Side chains at the interface of a minibinder and a Clostridium J domain-containing protein

The starting design is a 94-residue minibinder that lays its third and fourth helices against a J domain-containing protein from Clostridium. All structures and binding outcomes here are computed predictions, not laboratory measurements.

The target, possibly a single domain of the protein: MKFYEFNNEDYAYYALIGAGTEEEAKEFYEDNVAYIEGSEKDKNPRELEREEAYNNINRYYKIPESMHEYNRDRFNKSIDSEETTLFALDRYLM

The starting binder: SLMEELKELQQKLKEAIQKDPEEAKKTVKEIKELVKEMNGEKVSSYPLLLLYRAVSKSGELSEETKAEIKDEIYEIYGIIKENAKKLFEEAAKN

In silico complex, binder last:
């Protein structure tokens, strides 16, 4: 599983998606988050390493350090499923 | 109230996505017009995100109809986001 970050510099709505390929991540984004429009179609999400993705998730949701070990176990379990997964979502869509 | 009307239209859209493409296209446009009227109220995009995902999964909608309804929902996301920014700016004024 690889990690794809759809950042607000390139996309109207933020998401962090775990998927097998960039194309799978874009399809999941358009099916579950928001339509990719105009010049956004020429952009690519940023591919992240596992540790960076995990750090970004904790930072985004402001997870207290005392919960990082527990949250890592849940994160690792999600990765083991190998299903395309939404790890973070734009706060305007929550 | 406008919030009660919005909830009714969202439920109507949810049902139409499963069985009535023309009603779905009509209803999403009604939601858009209602949300424009709610320019001074806090409205959540989360129910629309769930409807966006329901459109993606529908077996009853053509791909063209899915794209049309997703386009409308995307536009409504933008209206809600802009209205939320205005409410925040007004609350911050002295």
């Amino acid at each position: 599983m690889k990690f794809y970050e759809f950042n607000n510099e390139d996309y109207a709505y933020y998401a962090l998606i775990g998927a097998g390929t960039e194309e799978e991540a874009k399809e999941f984004y358009e099916d579950n988050v928001a339509y990719i429009e105009g010049s956004e179609k020429d952009k690519n999400p940023r591919e992240l390493e596992r540790e960076e993705a995990y750090n970004n998730i904790n930072r985004y949701y402001k997870i207290p350090e005392s919960m990082h070990e527990y949250n890592r176990d849940r994160f690792n379990k999600s990765i083991d499923s190998e299903e395309t997964t939404l790890f973070a979502l734009d706060r305007y869509l929550m | 109230s406008l919030m009660e009307e919005l909830k009714e239209l969202q439920q109507k859209l949810k049902e139409a996505i499963q069985k009535d493409p023309e009603e779905a296209k009509k209803t999403v446009k009604e939601i858009k017009e209602l949300v424009k009227e709610m320019n001074g109220e806090k409205v959540s995009s989360y129910p629309l995100l769930l409807l966006y995902r329901a459109v993606s999964k529908s077996g009853e909608l053509s791909e063209e109809t899915k794209a049309e309804i997703k386009d409308e929902i995307y536009e409504i996301y933008g209206i809600i986001k802009e209205n939320a920014k205005k409410l925040f700016e007004e609350a911050a004024k002295n």

The binder's helix 3 reaches from target Leu93 and Met94 to the target stretch running from Glu30 to Tyr35. Helix 4 meets target Tyr13 and Tyr92, along with the acidic Asp31 and Glu37. Each round makes one swap in the running best, initially this design, and compares the two.

Round 1 changes binder arginine 53 to methionine. The arginine, in helix 3, rests against target Asn32. Would this variant improve on the running best?

Prediction: No, it is a large setback. The binder can no longer be placed reliably on the target. Methionine is long but uncharged, so the site may need arginine's polar tip. Arg53 stays.

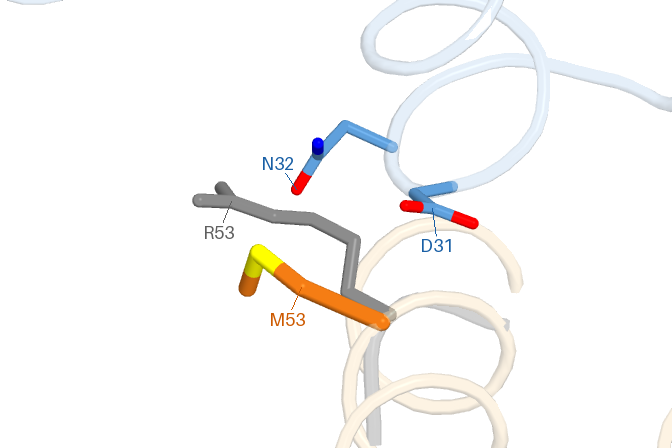
Arginine 53 to methionine, overlaid on the earlier pose near target Asp31 and Asn32, with the old side chain gray, the new one orange and target residues blue. Throughout, dashed lines are the polar contacts of just the one model drawn; the discussion ignores those that don't recur across predictions.

Round 2 changes binder tyrosine 46 to phenylalanine. This helix 3 tyrosine leans on target Met94. What is the expected binding outcome?

Prediction: Probably much weaker binding. No dependable bound arrangement emerges. Only a hydroxyl is removed, which suggests that it matters, though the contacts do not show why. Tyr46 is kept.

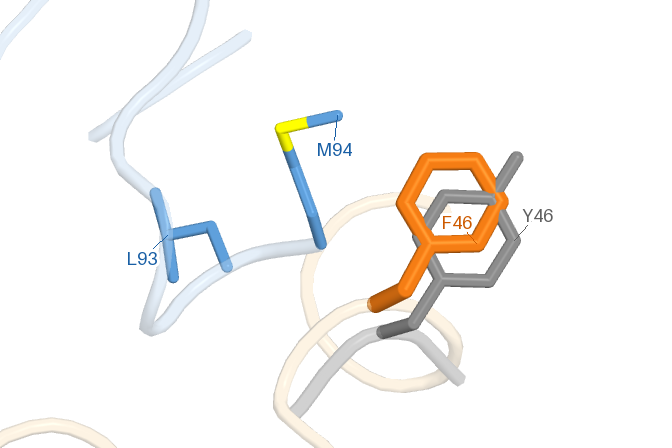
Tyrosine 46 to phenylalanine, beside target Leu93 and Met94.

Round 3 changes binder phenylalanine 88 to glutamate. The ring, in helix 4, has no lasting contact with the target. Is binding lost?

Prediction: No, binding is gained. Glu88 forms a salt bridge with target Arg91 and a hydrogen bond to target Tyr92, while binder Ala84 and Lys85 settle against that tyrosine. A polar group with partners seems to anchor this end of the helix better than an idle ring. Glu88 joins the running best.

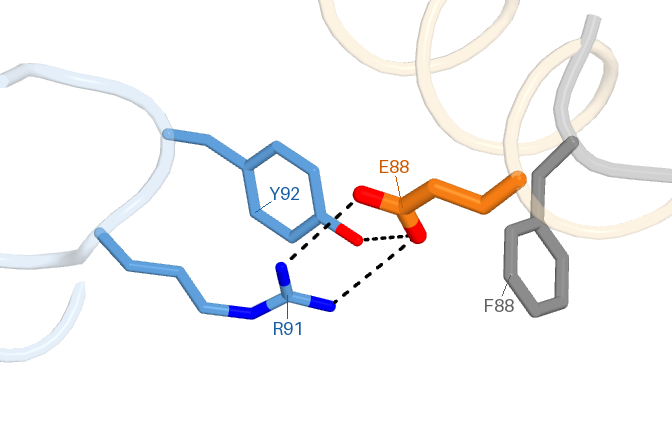
Phenylalanine 88 to glutamate, with target Arg91 and Tyr92.

Round 4 changes binder arginine 53 to asparagine. In the running best, the arginine both touches target Asn32 and hydrogen bonds to its backbone. How does this swap rate for binding?

Prediction: Very harmful, most likely. The binder's position becomes uncertain. Asparagine can donate hydrogen bonds, so polarity alone appears insufficient without arginine's reach or charge. The swap is dropped.

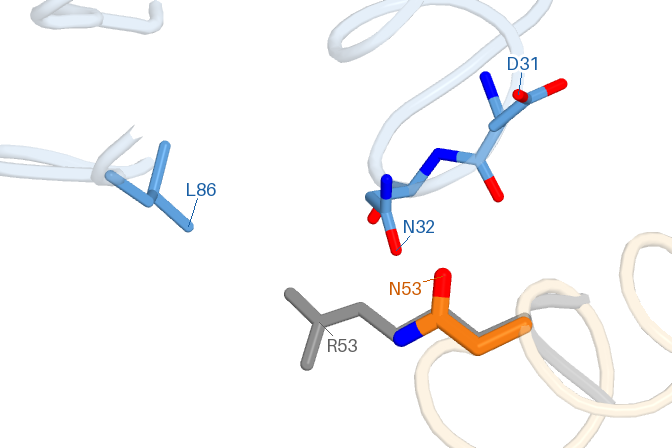
Arginine 53 to asparagine, overlaid on the earlier pose near target Asp31, Asn32 and Leu86.

Round 5 changes binder tyrosine 74 to arginine. From helix 4, the tyrosine lies against target Tyr13, Ala34 and Glu37. Would this variant lose its grip on the target?

Prediction: No, its grip would tighten. Arg74 still touches target Tyr13 and Glu37, and adds salt bridges to Glu37 and Glu40 and a hydrogen bond to the Tyr35 backbone. A positive charge probably suits this acidic patch better than a neutral ring. Arg74 is carried forward.

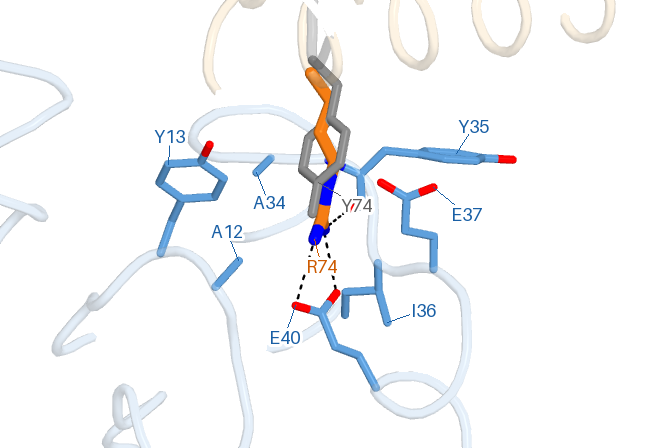
Tyrosine 74 to arginine, among target Tyr13, Tyr35, Glu37 and Glu40.

Round 6 changes binder arginine 53 to lysine. The arginine donates a hydrogen bond to the backbone of target Asn32. Should this variant be a priority when choosing binders to make?

Prediction: No, binding falls sharply. Lys53 reaches target Asn32 without making that bond, and binder Lys70 loses its salt bridge to target Asp31. Taken with methionine and asparagine, this suggests a need for arginine's flat, hydrogen-bonding guanidinium group at the end of a long side chain. Arg53 remains.

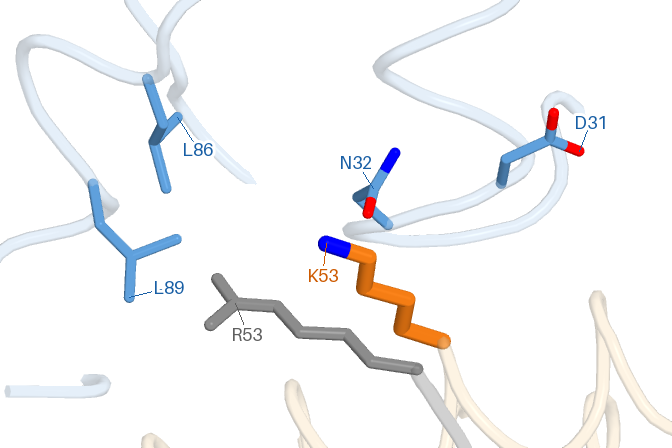
Arginine 53 to lysine, with target Asp31, Asn32, Leu86 and Leu89.

Round 7 changes binder leucine 49 to glutamine. This helix 3 leucine nestles among target Val33, Leu89 and Leu93. Would trading the running best for this variant improve binding?

Prediction: No, it is a major step back. Gln49 hydrogen bonds to the backbone of target Leu93 but gives up leucine's nonpolar contacts. The new bond probably cannot repay the cost of putting an amide in a greasy patch. Leu49 stays.

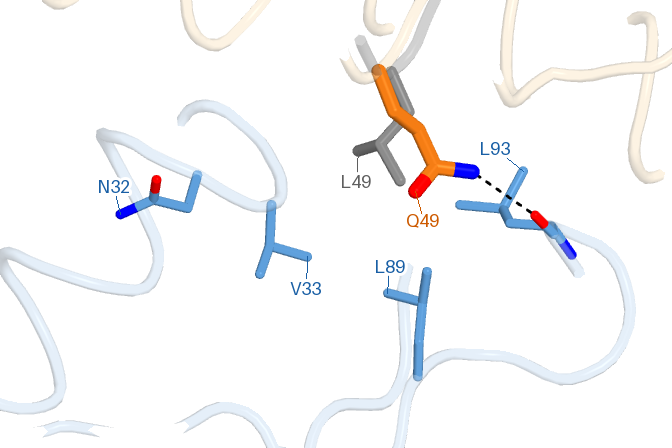
Leucine 49 to glutamine, near target Val33, Leu89 and Leu93.

Round 8 changes binder lysine 81 to valine. The lysine, in helix 4, lies along target Tyr92 and hydrogen bonds to the backbone of target Ala12. What is expected to happen to binding?

Prediction: It is probably greatly diminished. Val81 touches target Tyr92 and Leu93, but its side chain cannot bond to Ala12, and binder Leu49 loses contact with Leu93. Those losses may explain the drop, and valine is also a poor helix former. Lys81 is retained.

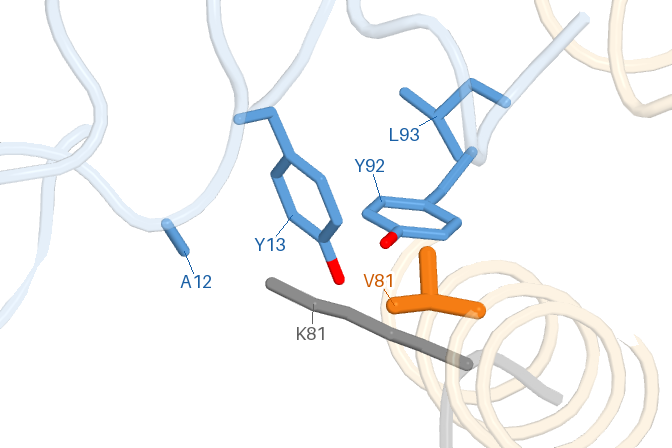
Lysine 81 to valine, with target Ala12, Tyr13, Tyr92 and Leu93.

Round 9 changes binder tyrosine 52 to tryptophan. This helix 3 tyrosine covers target Glu30 through Ala34 and hydrogen bonds to the backbones of Glu30 and Tyr35. Does the swap cost binding?

Prediction: Yes, binding declines steeply. The variant finds no convincing position on the target. The larger ring lacks the hydroxyl and likely cannot bridge the same backbone groups. Tyr52 stays.

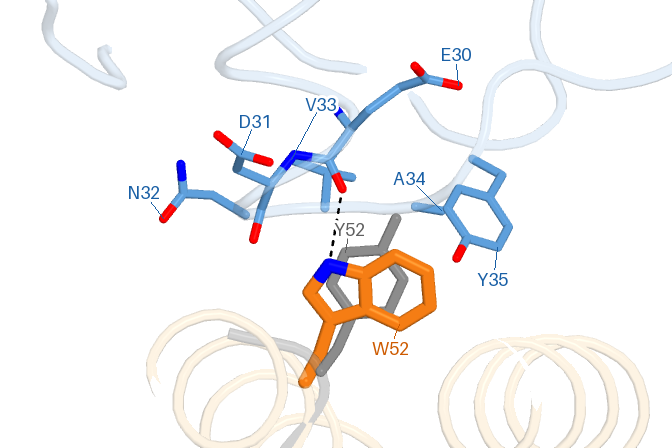
Tyrosine 52 to tryptophan, against target Glu30 through Tyr35.

Round 10 changes binder tyrosine 52 to leucine, again replacing the residue that links the target backbone at Glu30 and Tyr35. How should this swap be rated?

Prediction: Most likely very harmful to binding. The modelled complex is unreliable. Leucine has neither ring nor hydroxyl, so hydrophobic bulk alone seems inadequate here. The running best is unchanged.

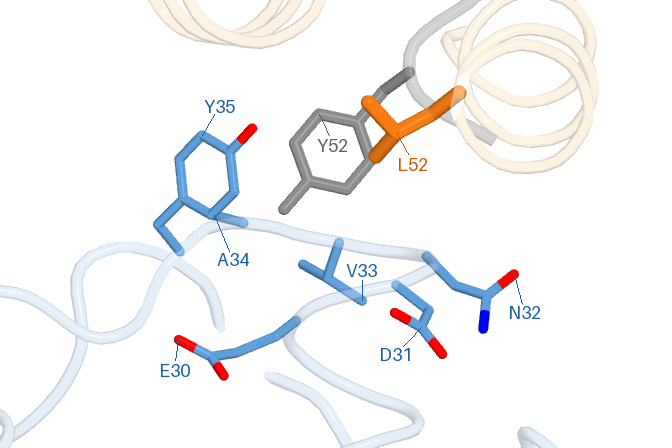
Tyrosine 52 to leucine, against target Glu30 through Tyr35.

Round 11 changes binder aspartate 71 to lysine. The aspartate, in helix 4, touches target Tyr35 and sits near target Glu37, which is also negative. If made, would this variant hold the target less firmly?

Prediction: No, its hold would strengthen. Lys71 keeps the contact with target Tyr35, which binder Tyr52 now rests against too. No new salt bridge appears, so relief of charge repulsion is the likely benefit. Lys71 enters the running best.

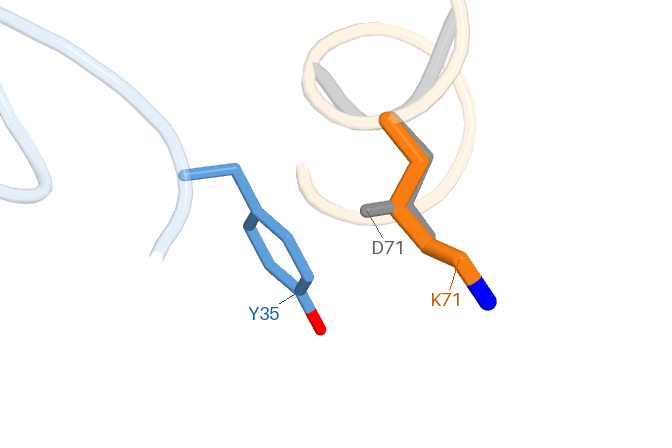
Aspartate 71 to lysine, beside target Tyr35.

Round 12 changes binder tyrosine 46 to methionine. The tyrosine's partner is still target Met94. Does this variant deserve priority?

Prediction: No, binding falls. Met46 only grazes target Leu89, Leu93 and Met94, and a flexible chain may sit less steadily than tyrosine. Yet the predicted loss is milder than with phenylalanine in an earlier design, so the ring cannot be the whole explanation. Tyr46 remains.

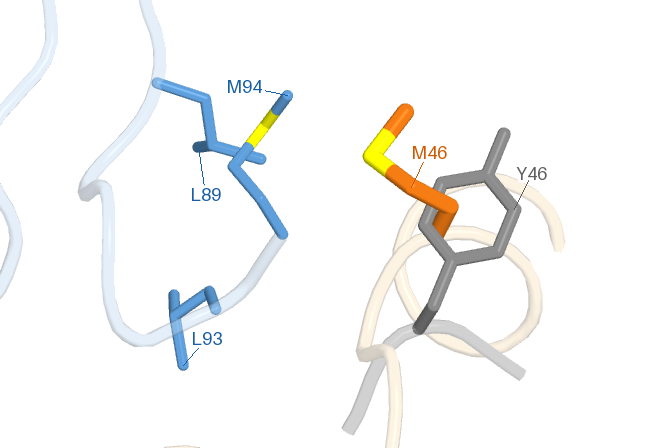
Tyrosine 46 to methionine, near target Leu89, Leu93 and Met94.

Round 13 changes binder tyrosine 77 to leucine. This helix 4 tyrosine contacts target Tyr13, Ala34 and Leu93 and hydrogen bonds to the Val33 backbone. Would adopting this variant give a better binder?

Prediction: No, it is a severe setback. How the variant would dock is unclear. The tyrosine ties together separate stretches of the target, which the shorter leucine, lacking a hydroxyl, presumably cannot do. Tyr77 is kept.

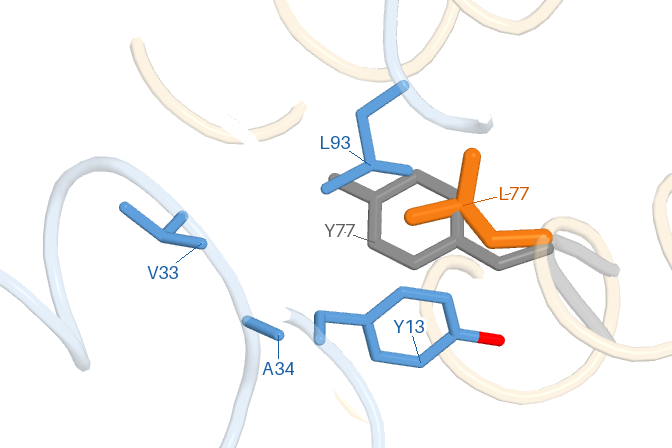
Tyrosine 77 to leucine, overlaid on the earlier pose among target Tyr13, Val33, Ala34 and Leu93.

Round 14 changes binder tyrosine 52 to arginine. The tyrosine now spans target Glu30 through Tyr35, bonding to the backbone at both ends. What binding outcome is expected?

Prediction: Probably far poorer binding. Arg52 bonds to the target backbone at Glu30 and Asp31 but misses Asn32 and Tyr35, and binder Arg53 loses its backbone hydrogen bond. As with tryptophan and leucine, the likely problem is the absence of a ring that holds a hydroxyl in just this spot. The swap is set aside.

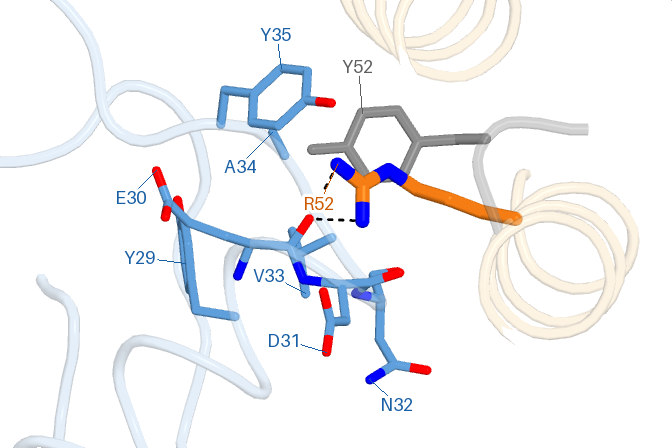
Tyrosine 52 to arginine, along target Tyr29 through Tyr35.

Round 15 changes binder lysine 81 to glutamate. The lysine bonds to the backbone of target Ala12 and now touches both Tyr13 and Tyr92. Is binding lost with this swap?

Prediction: Yes, it drops heavily. No trustworthy placement is found. Glutamate cannot donate lysine's hydrogen bond and may be repelled by this acidic target. Since valine also fares badly, the long reach and terminal amine probably matter. Lys81 stays.

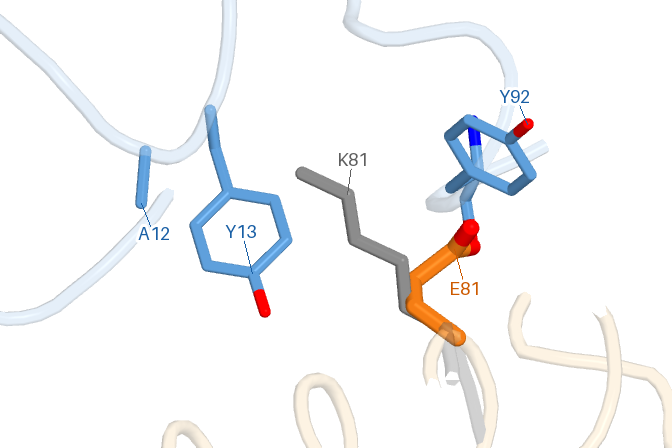
Lysine 81 to glutamate, overlaid on the earlier pose near target Ala12, Tyr13 and Tyr92.

Round 16 changes binder serine 44 to isoleucine. The serine, in the loop before helix 3, just brushes target Met94. How does this rate as a change to binding?

Prediction: Neutral, most likely. Ile44 makes the same glancing contact, so the position seems too peripheral for extra hydrophobic surface to help. Ser44 is retained.

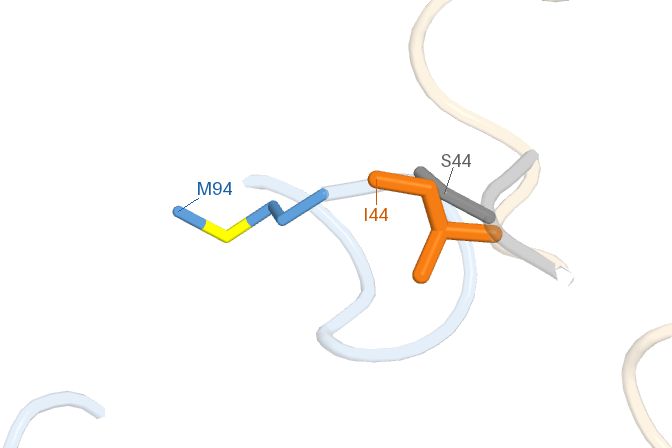
Serine 44 to isoleucine, beside target Met94.

The overall best design carries phenylalanine 88 to glutamate, tyrosine 74 to arginine and aspartate 71 to lysine. It is predicted to bind far better than the start, and its interface is modelled with confidence.

Its sequence: SLMEELKELQQKLKEAIQKDPEEAKKTVKEIKELVKEMNGEKVSSYPLLLLYRAVSKSGELSEETKAEIKKEIREIYGIIKENAKKLEEEAAKN

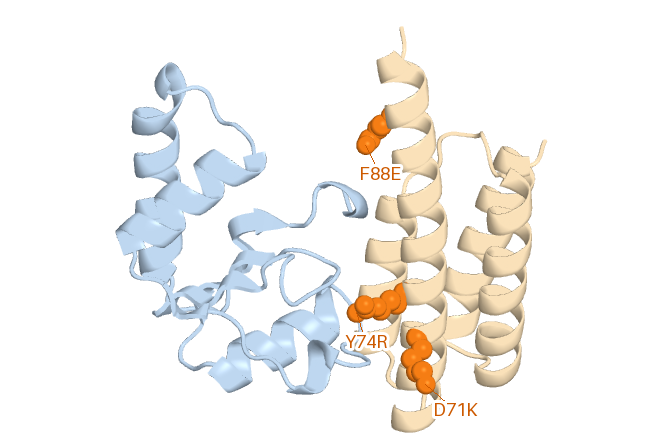
The final complex, with the target pale blue, the binder pale orange and side chains that differ from the start as orange spheres.

Against this target, the predictions favor a binder built around Tyr52 and Tyr77, whose rings cover the surface while their hydroxyls bond to the target backbone. They also favor long, positive hydrogen bond donors, specifically arginine at binder position 53 and lysine at 81. Binder Leu49 suits the nonpolar patch of target Val33, Leu89 and Leu93, and binder Tyr46 is the best residue tried beside target Met94.

Along helix 4, the predictions favor matching the local charge. Binder Lys71 and Arg74 suit the acidic region around target Glu37 and Glu40. Binder Glu88 offers a hydrogen bond to target Tyr92, though its salt bridge to Arg91 does not persist in the final model. The predictions argue against acids at binder positions 71 and 81, a polar amide at 49, and the assumption that a similar residue will do, as with lysine at 53 or phenylalanine at 46.